Editing a nanobody against the flagellar protein FliT

An asparagine sat amid the largely helical site that this nanobody was built to recognize, offering a polar amide among methionines, leucines and other oily side chains. The target was the flagellar protein FliT from Thiomicrorhabdus, possibly just one domain of it. Every structure and binding effect described here was predicted by computer, and none was measured at the bench.

Target sequence: MDSLEMIKLQLLSHSKNMLNAAQKKDWDRFAALESSWMTLLQHSVSCYGNQLMKIGEELIKDNQKIQACVASQQKKLLKELDKNTKNISSIKSYLK

Starting nanobody: QVQLVESGGGLVQAGGSLRLSCAASGSTSNNDDVGWYRQAPGKERELVAAIKGDGSINYADSVKGRFTISRDNAKNTVYLQMNSLKPEDTAVYYCNFKILEIIDGNLRPVDYWGKGTPVTVSS

Co-folded model of the target and the binder:
Amino acid sequence: MDSLEMIKLQLLSHSKNMLNAAQKKDWDRFAALESSWMTLLQHSVSCYGNQLMKIGEELIKDNQKIQACVASQQKKLLKELDKNTKNISSIKSYLK
Amino acid sequence: QVQLVESGGGLVQAGGSLRLSCAASGSTSNNDDVGWYRQAPGKERELVAAIKGDGSINYADSVKGRFTISRDNAKNTVYLQMNSLKPEDTAVYYCNFKILEIIDGNLRPVDYWGKGTPVTVSS
């Protein structure tokens, strides 16, 4: 069983790695890290429960920054989709 | 989700005793904070006794030495033994579980409350 301090370090380290991947737009690495995040959270809560309250507050700050990075990427992808939709419409009109 | 059912309240003479029970159903753990609060008419809800997730126990100064909180993890039940009751202990008593849950990938505390059990202490 991991100690409370070990679990706090694992949570903080994983959170910082996810933020770093998002900031560098390394979405493959971000996805890999995100896939194991829930398992790490579930394990941590099962072991120490409410003793993680303070660290949970710290993790929210990283998550807010992560969400900003993800929202920016989503906005970029939506603009590219709009552009491609307009291109398809132009091609259809030309081929008439 | 967690449901809490309090029992054991009622009318008792000053100096008497009551034992309140709070049966929890749903996803709870021994690491949850559990406690009893009370609210007298026209007053704010106040902490009476709590067992923290690390096992430490806190009492309000007004009940120290008279009330004892305990839990039976096998029955998922929290108790409040109330001895040497006074008229000022008259209130509705509420059971509380504070559970740290994973919501949208974050650790967030969630409070669960029972509906309350009234206690009246006559002089």
């Amino acid at each position: 069983m991991d100690s409370l301090e070990m679990i706090k370090l694992q949570l903080l380290s994983h959170s910082k790695n996810m933020l770093n991947a998002a900031q560098k737009k390394d979405w493959d690495r971000f996805a890999a890290l995100e896939s194991s995040w829930m398992t790490l959270l579930q394990h941590s809560v099962s072991c120490y429960g409410n003793q993680l309250m303070k660290i949970g507050e710290e993790l929210i700050k990283d998550n807010q920054k992560i969400q900003a990075c993800v929202a920016s990427q989503q906005k970029k992808l939506l603009k590219e989709l709009d552009k491609n939709t307009k291109n398809i419409s132009s091609i259809k009109s030309y081929l008439k | 989700q967690v449901q809490l059912v309090e029992s054991g309240g009622g009318l008792v003479q000053a100096g008497g005793s009551l034992r309140l029970s709070c049966a929890a159903s749903g996803s709870t753990s021994n690491n949850d904070d559990v406690g009893w609060y009370r609210q007298a008419p026209g007053k704010e809800r106040e902490l009476v006794a709590a067992i923290k997730g690390d096992g430490s126990i806190n009492y309000a100064d007004s009940v120290k030495g008279r009330f004892t909180i305990s839990r039976d993890n096998a029955k998922n039940t929290v108790y409040l033994q109330m001895n040497s009751l006074k008229p000022e202990d008259t209130a509705v008593y509420y059971c509380n579980f504070k559970i740290l849950e994973i919501i949208d990938g974050n650790l967030r505390p969630v409070d669960y409350w029972g509906k309350g059990t009234p206690v009246t202490v006559s002089s």

Residues are numbered sequentially along each chain, without an antibody numbering scheme. The asparagine was target N50, which initially made hydrogen bonds with binder D33 in CDR1 and, through backbone, with binder K98 and L100 in CDR3. CDR3 supplied most of the remaining contacts. Each variant was made from the best design so far, called the current lead, and compared with it.

Variant 1. With the starting design as the baseline, P109M lowered predicted affinity for the target. Binder P109, in CDR3, had rested against target M53, but with methionine there the complex could not be modelled reliably. A long, flexible side chain may have been a poor substitute for the compact ring.

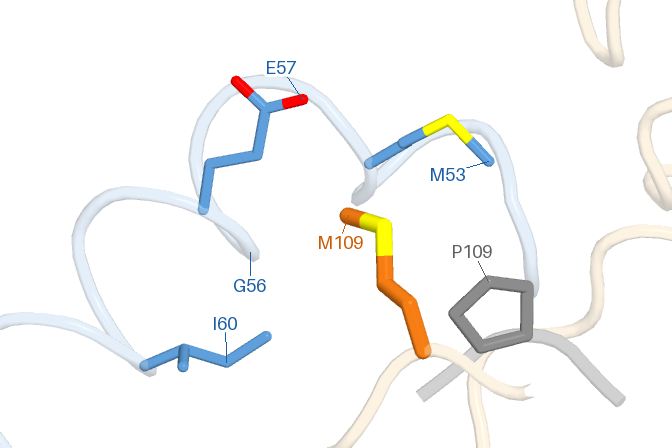
P109M near target M53, G56, E57 and I60, with the old side chain gray, the new one orange and the target's residues blue. Only one of the repeated predictions is pictured each time, with dashes for its possible hydrogen bonds; the discussion ignores those that don't recur across predictions.

Variant 2. L107G gave a worse binder in the prediction. Binder L107, also in CDR3, had nestled among target L41, V45, L52 and G56, and the glycine variant found no convincing placement. Removing the side chain presumably left this hydrophobic patch uncovered and loosened the loop.

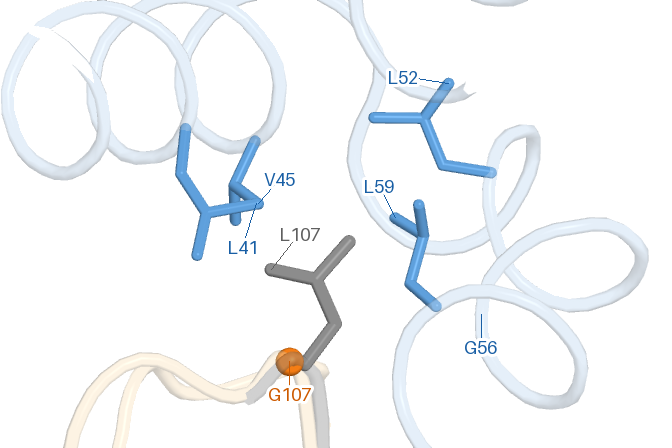
L107G with target L41, V45, L52, G56 and L59.

Variant 3. L107R was predicted to bind more loosely than the current lead. Its position on the target was uncertain, so no new contacts could be assigned. Arginine carries a charge that is costly to bury, and the leucine's nonpolar neighbors probably offered nothing in return.

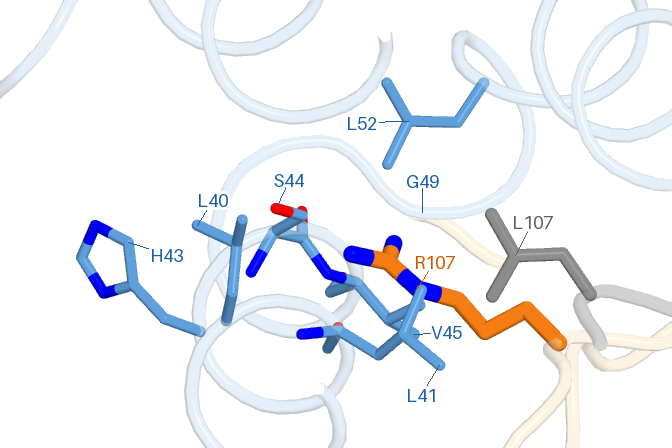
L107R laid onto the earlier design's pose, near target L41, S44, V45 and L52.

Variant 4. If tested, I102R would be expected to come out behind the current lead. Binder I102 in CDR3 had lain against target M38, L41, Q42 and V45, whereas arginine yielded no dependable complex. This mostly hydrophobic helix face seemed ill suited to a long, charged residue.

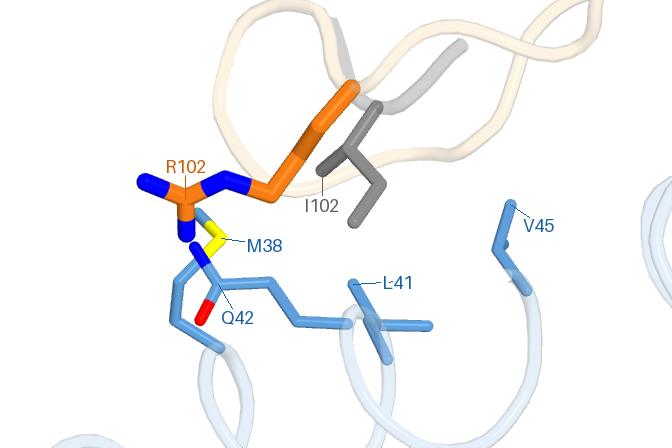
I102R laid onto the earlier design's pose, beside target M38, L41, Q42 and V45.

Variant 5. Relative to the current lead, I102W reduced predicted affinity. The isoleucine's packing again gave way to an uncertain arrangement. Tryptophan is hydrophobic, so together with the arginine result this suggested that the position favored a modest aliphatic shape over either larger side chain.

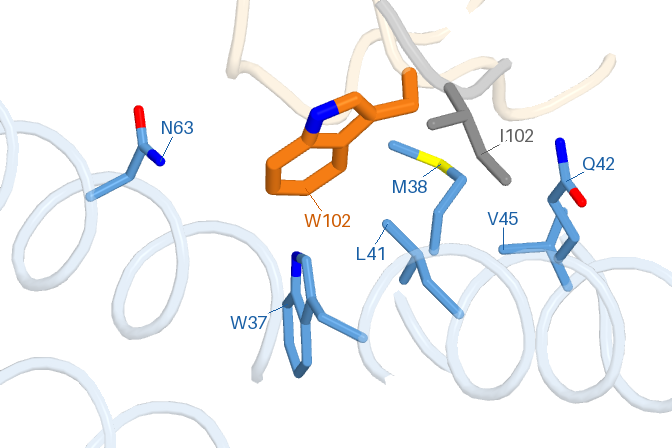
I102W with target W37, M38, L41, Q42, V45 and N63.

Variant 6. P109I made a better binder, as modelled, and became the current lead. Isoleucine kept proline's contact with target M53 and also reached E57 and I60. Binder L107 picked up target L59 and I60, and binder N106 gained a hydrogen bond to target N63. In exchange, binder N31 stopped packing against target Y48 and G49, and binder L100 against N50. Since methionine had fared worse here, the gain probably depended on isoleucine's compact, branched shape as well as its oiliness.

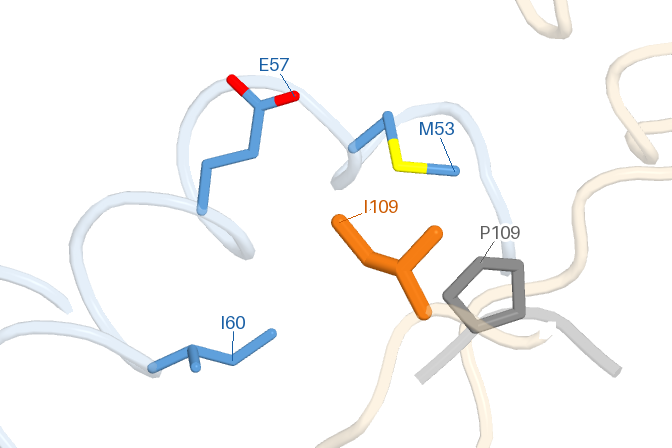
P109I with target M53, E57 and I60.

Variant 7. E101Q was predicted to bind more tightly than the current lead and was carried forward with P109I. Neither glutamate nor glutamine at this CDR3 position touched the target consistently, although binder K98 regained packing against target M53. Removing a negative charge may have helped indirectly, but the contacts did not establish a cause.

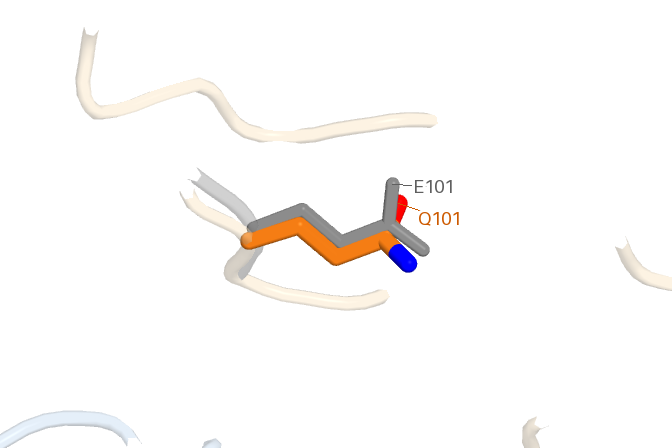
E101Q, with no target residue close enough to be drawn.

Variant 8. In a test, L107K would be expected to fall far behind the current lead. Binder L107 now sat against target L41, L59 and I60, and lysine left the complex without a trustworthy structure. As with arginine, a charged tip was probably unwelcome among these hydrocarbon side chains.

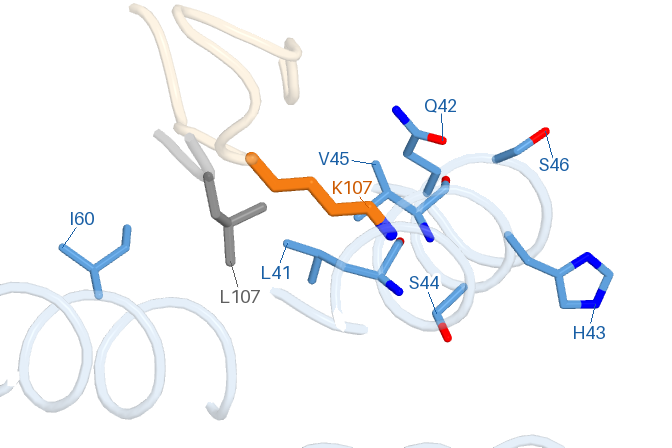
L107K laid onto the earlier design's pose, near target L41, S44, V45 and I60.

Variant 9. Against the current lead, L107I sharply lowered predicted affinity. Isoleucine touched the same target residues, L41, L59 and I60, so the contacts alone did not explain the drop. It branches one carbon closer to the backbone than leucine does, which may have spoiled the fit or strained the loop.

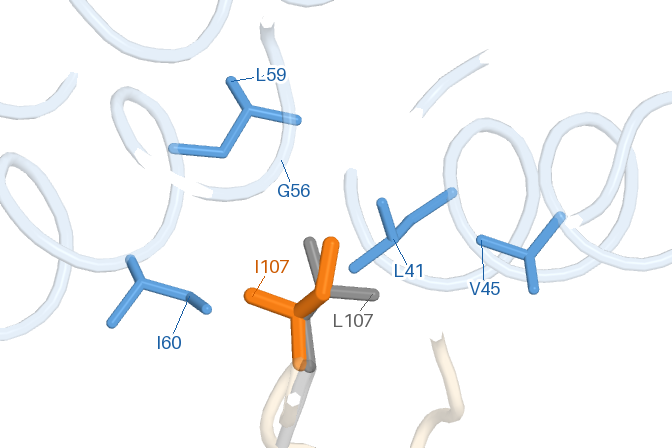
L107I with target L41, V45, G56, L59 and I60.

Variant 10. D33H produced a worse predicted binder. Binder D33 had hydrogen-bonded to target N50, while histidine only grazed it, and binder K98 lost its packing on target M53. A short carboxylate is a good acceptor for an asparagine amide, and the bulkier ring apparently could not reproduce that geometry.

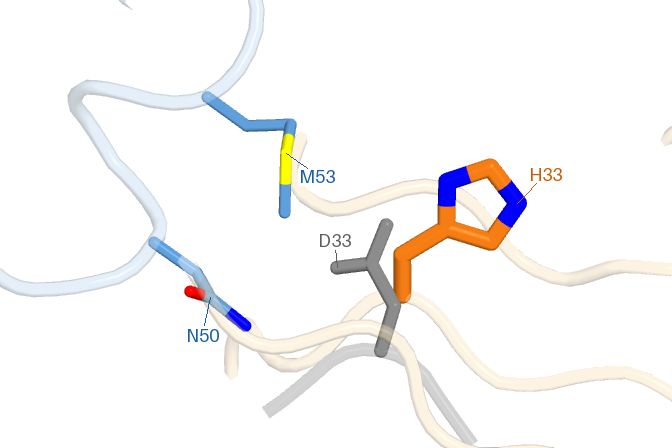
D33H with target N50 and M53.

Variant 11. L100R was computed to bind far more loosely than the current lead. Binder L100 had combined a backbone hydrogen bond to target N50 with packing against L52 and M53, and no credible complex survived the edit. Arginine could in principle make the same backbone bond, so its charge and length were the likelier problems.

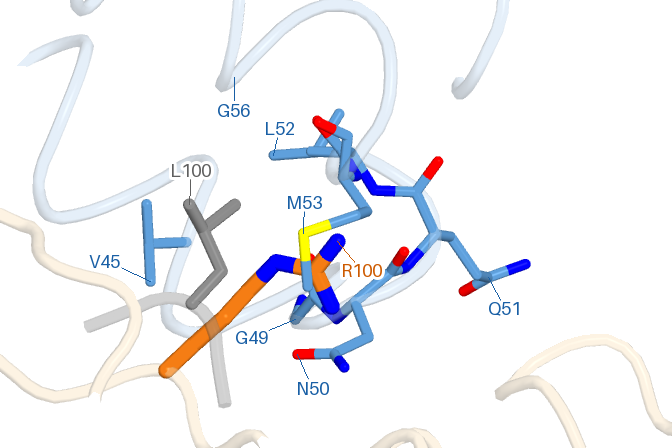
L100R laid onto the earlier design's pose, near target N50, L52 and M53.

Variant 12. Put to a test, N31H would be expected to trail the current lead. Binder N31, in CDR1, had been hydrogen-bonding to the backbone of target Y48. Histidine instead bonded to and packed against target Q51, while binder I102 regained contact with target M38. The new interactions apparently did not make up for the one lost.

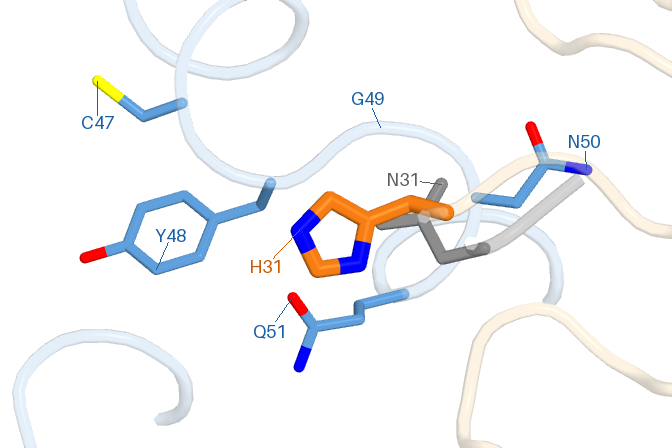
N31H with target Y48, G49, N50 and Q51.

Variant 13. Compared with the current lead, I99N weakened predicted binding. Both residues at this CDR3 position merely brushed target N50 and M53, and the changes lay elsewhere. Binder N31 traded its bond to target Y48 for a backbone hydrogen bond with N50, binder D33 lost its bond to N50, and binder K98 slipped off M53. The isoleucine may have helped hold its neighbors in position.

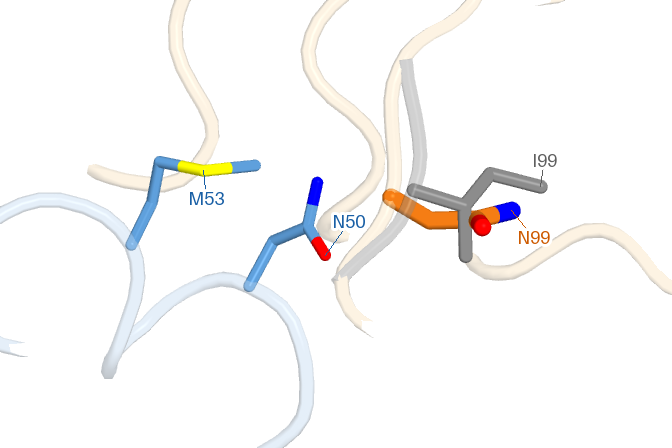
I99N with target N50 and M53.

Variant 14. L107N gave a much worse binder in the prediction. Leucine's contacts with target L41, L59 and I60 were replaced by no well-defined arrangement. Asparagine has roughly leucine's outline but is polar, which suggested that the patch needed hydrophobic character as well as shape.

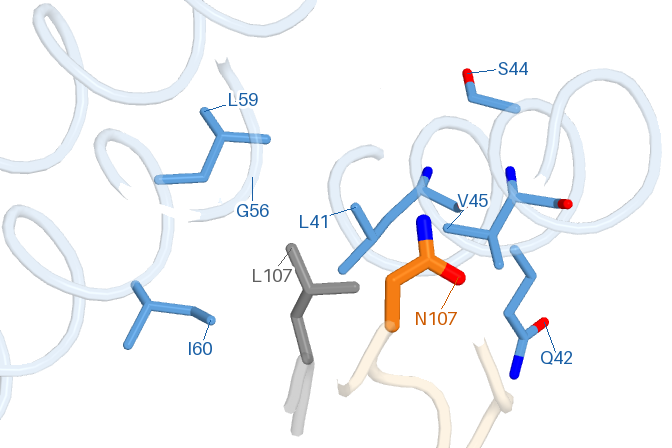
L107N laid onto the earlier design's pose, near target L41, V45, L59 and I60.

Variant 15. I102R, now alongside P109I+E101Q, was predicted to bind far more loosely than the current lead. Binder I102 had been touching target L41, Q42 and V45, and arginine once more left the placement unresolved. Gains elsewhere in CDR3 had evidently not made this position tolerant of it.

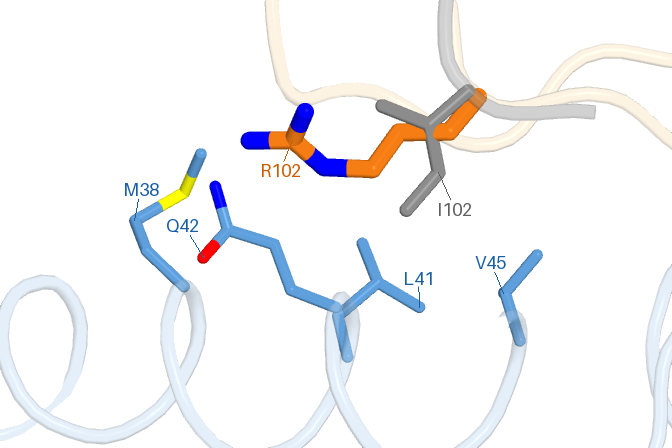
I102R with target M38, L41, Q42 and V45.

Variant 16. If tested, I99F would be expected to finish behind the current lead. Phenylalanine stayed at the fringe of target N50 and M53, but the binder lost the same interactions as with I99N: N31 to target Y48, D33 to N50 and K98 to M53. Similar damage from a polar and an aromatic residue pointed to a supporting role for isoleucine's shape.

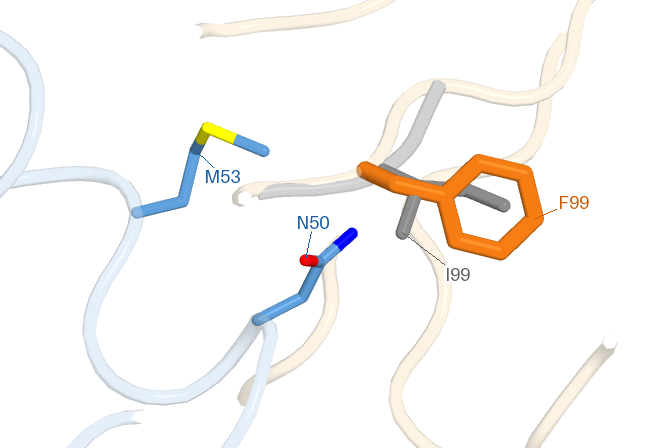
I99F with target N50 and M53.

Variant 17. With the current lead as the baseline, L107V greatly reduced predicted affinity, and the complex could not be placed with confidence. Valine is shorter than leucine and may not have spanned target L41, L59 and I60. It also shares isoleucine's early branch, strengthening the inference that leucine's particular geometry mattered.

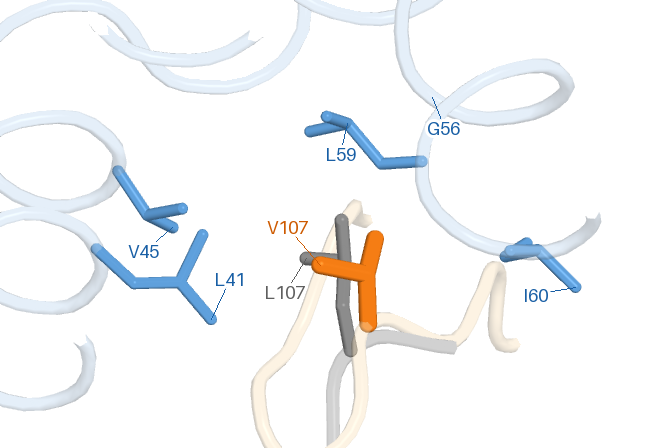
L107V with target L41, V45, G56, L59 and I60.

Variant 18. G53Y made a better predicted binder and became the current lead. Binder G53, in CDR2, had made no lasting contact, whereas tyrosine packed against target N50 and Q51. Binder N31 also gained a hydrogen bond to the backbone of N50, and binder I102 recovered target M38. A flat aromatic ring can lie against amide groups, and here it probably filled space that glycine had left empty.

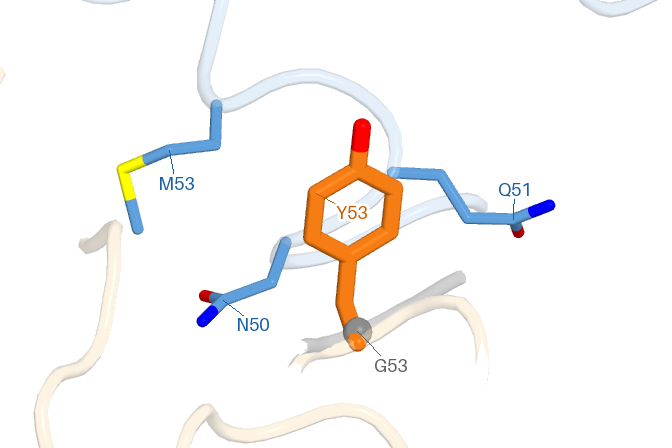
G53Y with target N50, Q51 and M53.

The best design overall carried G53Y+E101Q+P109I. It was predicted to bind far better than the starting nanobody, and its interface was modelled with confidence.

Final nanobody: QVQLVESGGGLVQAGGSLRLSCAASGSTSNNDDVGWYRQAPGKERELVAAIKYDGSINYADSVKGRFTISRDNAKNTVYLQMNSLKPEDTAVYYCNFKILQIIDGNLRIVDYWGKGTPVTVSS

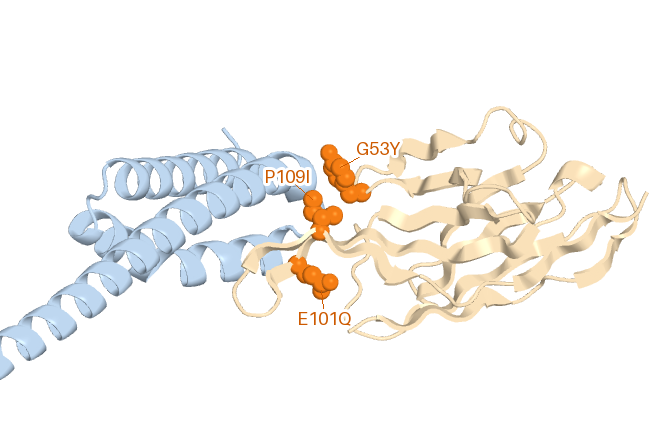
The whole final complex, with the target pale blue, the binder pale orange and the side chains that differ from the start as orange spheres.

For this target, the predictions favored aliphatic CDR3 side chains of closely matched shape. Binder L107 covered target L41, G56, L59 and I60, and no replacement tried there matched it. Binder I102 lay on target M38, L41, Q42 and V45, binder L100 on L52 and M53, and binder I109 on M53 and I60.

They also favored surrounding target N50 with hydrogen bonds, from binder N31 and D33 and through backbone from K98 and L100, with binder Y53 packed alongside. Although they hardly touched the target, binder positions 99 and 101 did best with isoleucine and glutamine, respectively.

The edits to avoid, by these predictions, were positive charge at binder positions 100, 102 and 107, tryptophan at 102, methionine at 109, histidine at 31 or 33, and asparagine or phenylalanine at 99. At 107, even leucine's close relatives isoleucine and valine carried a large predicted cost.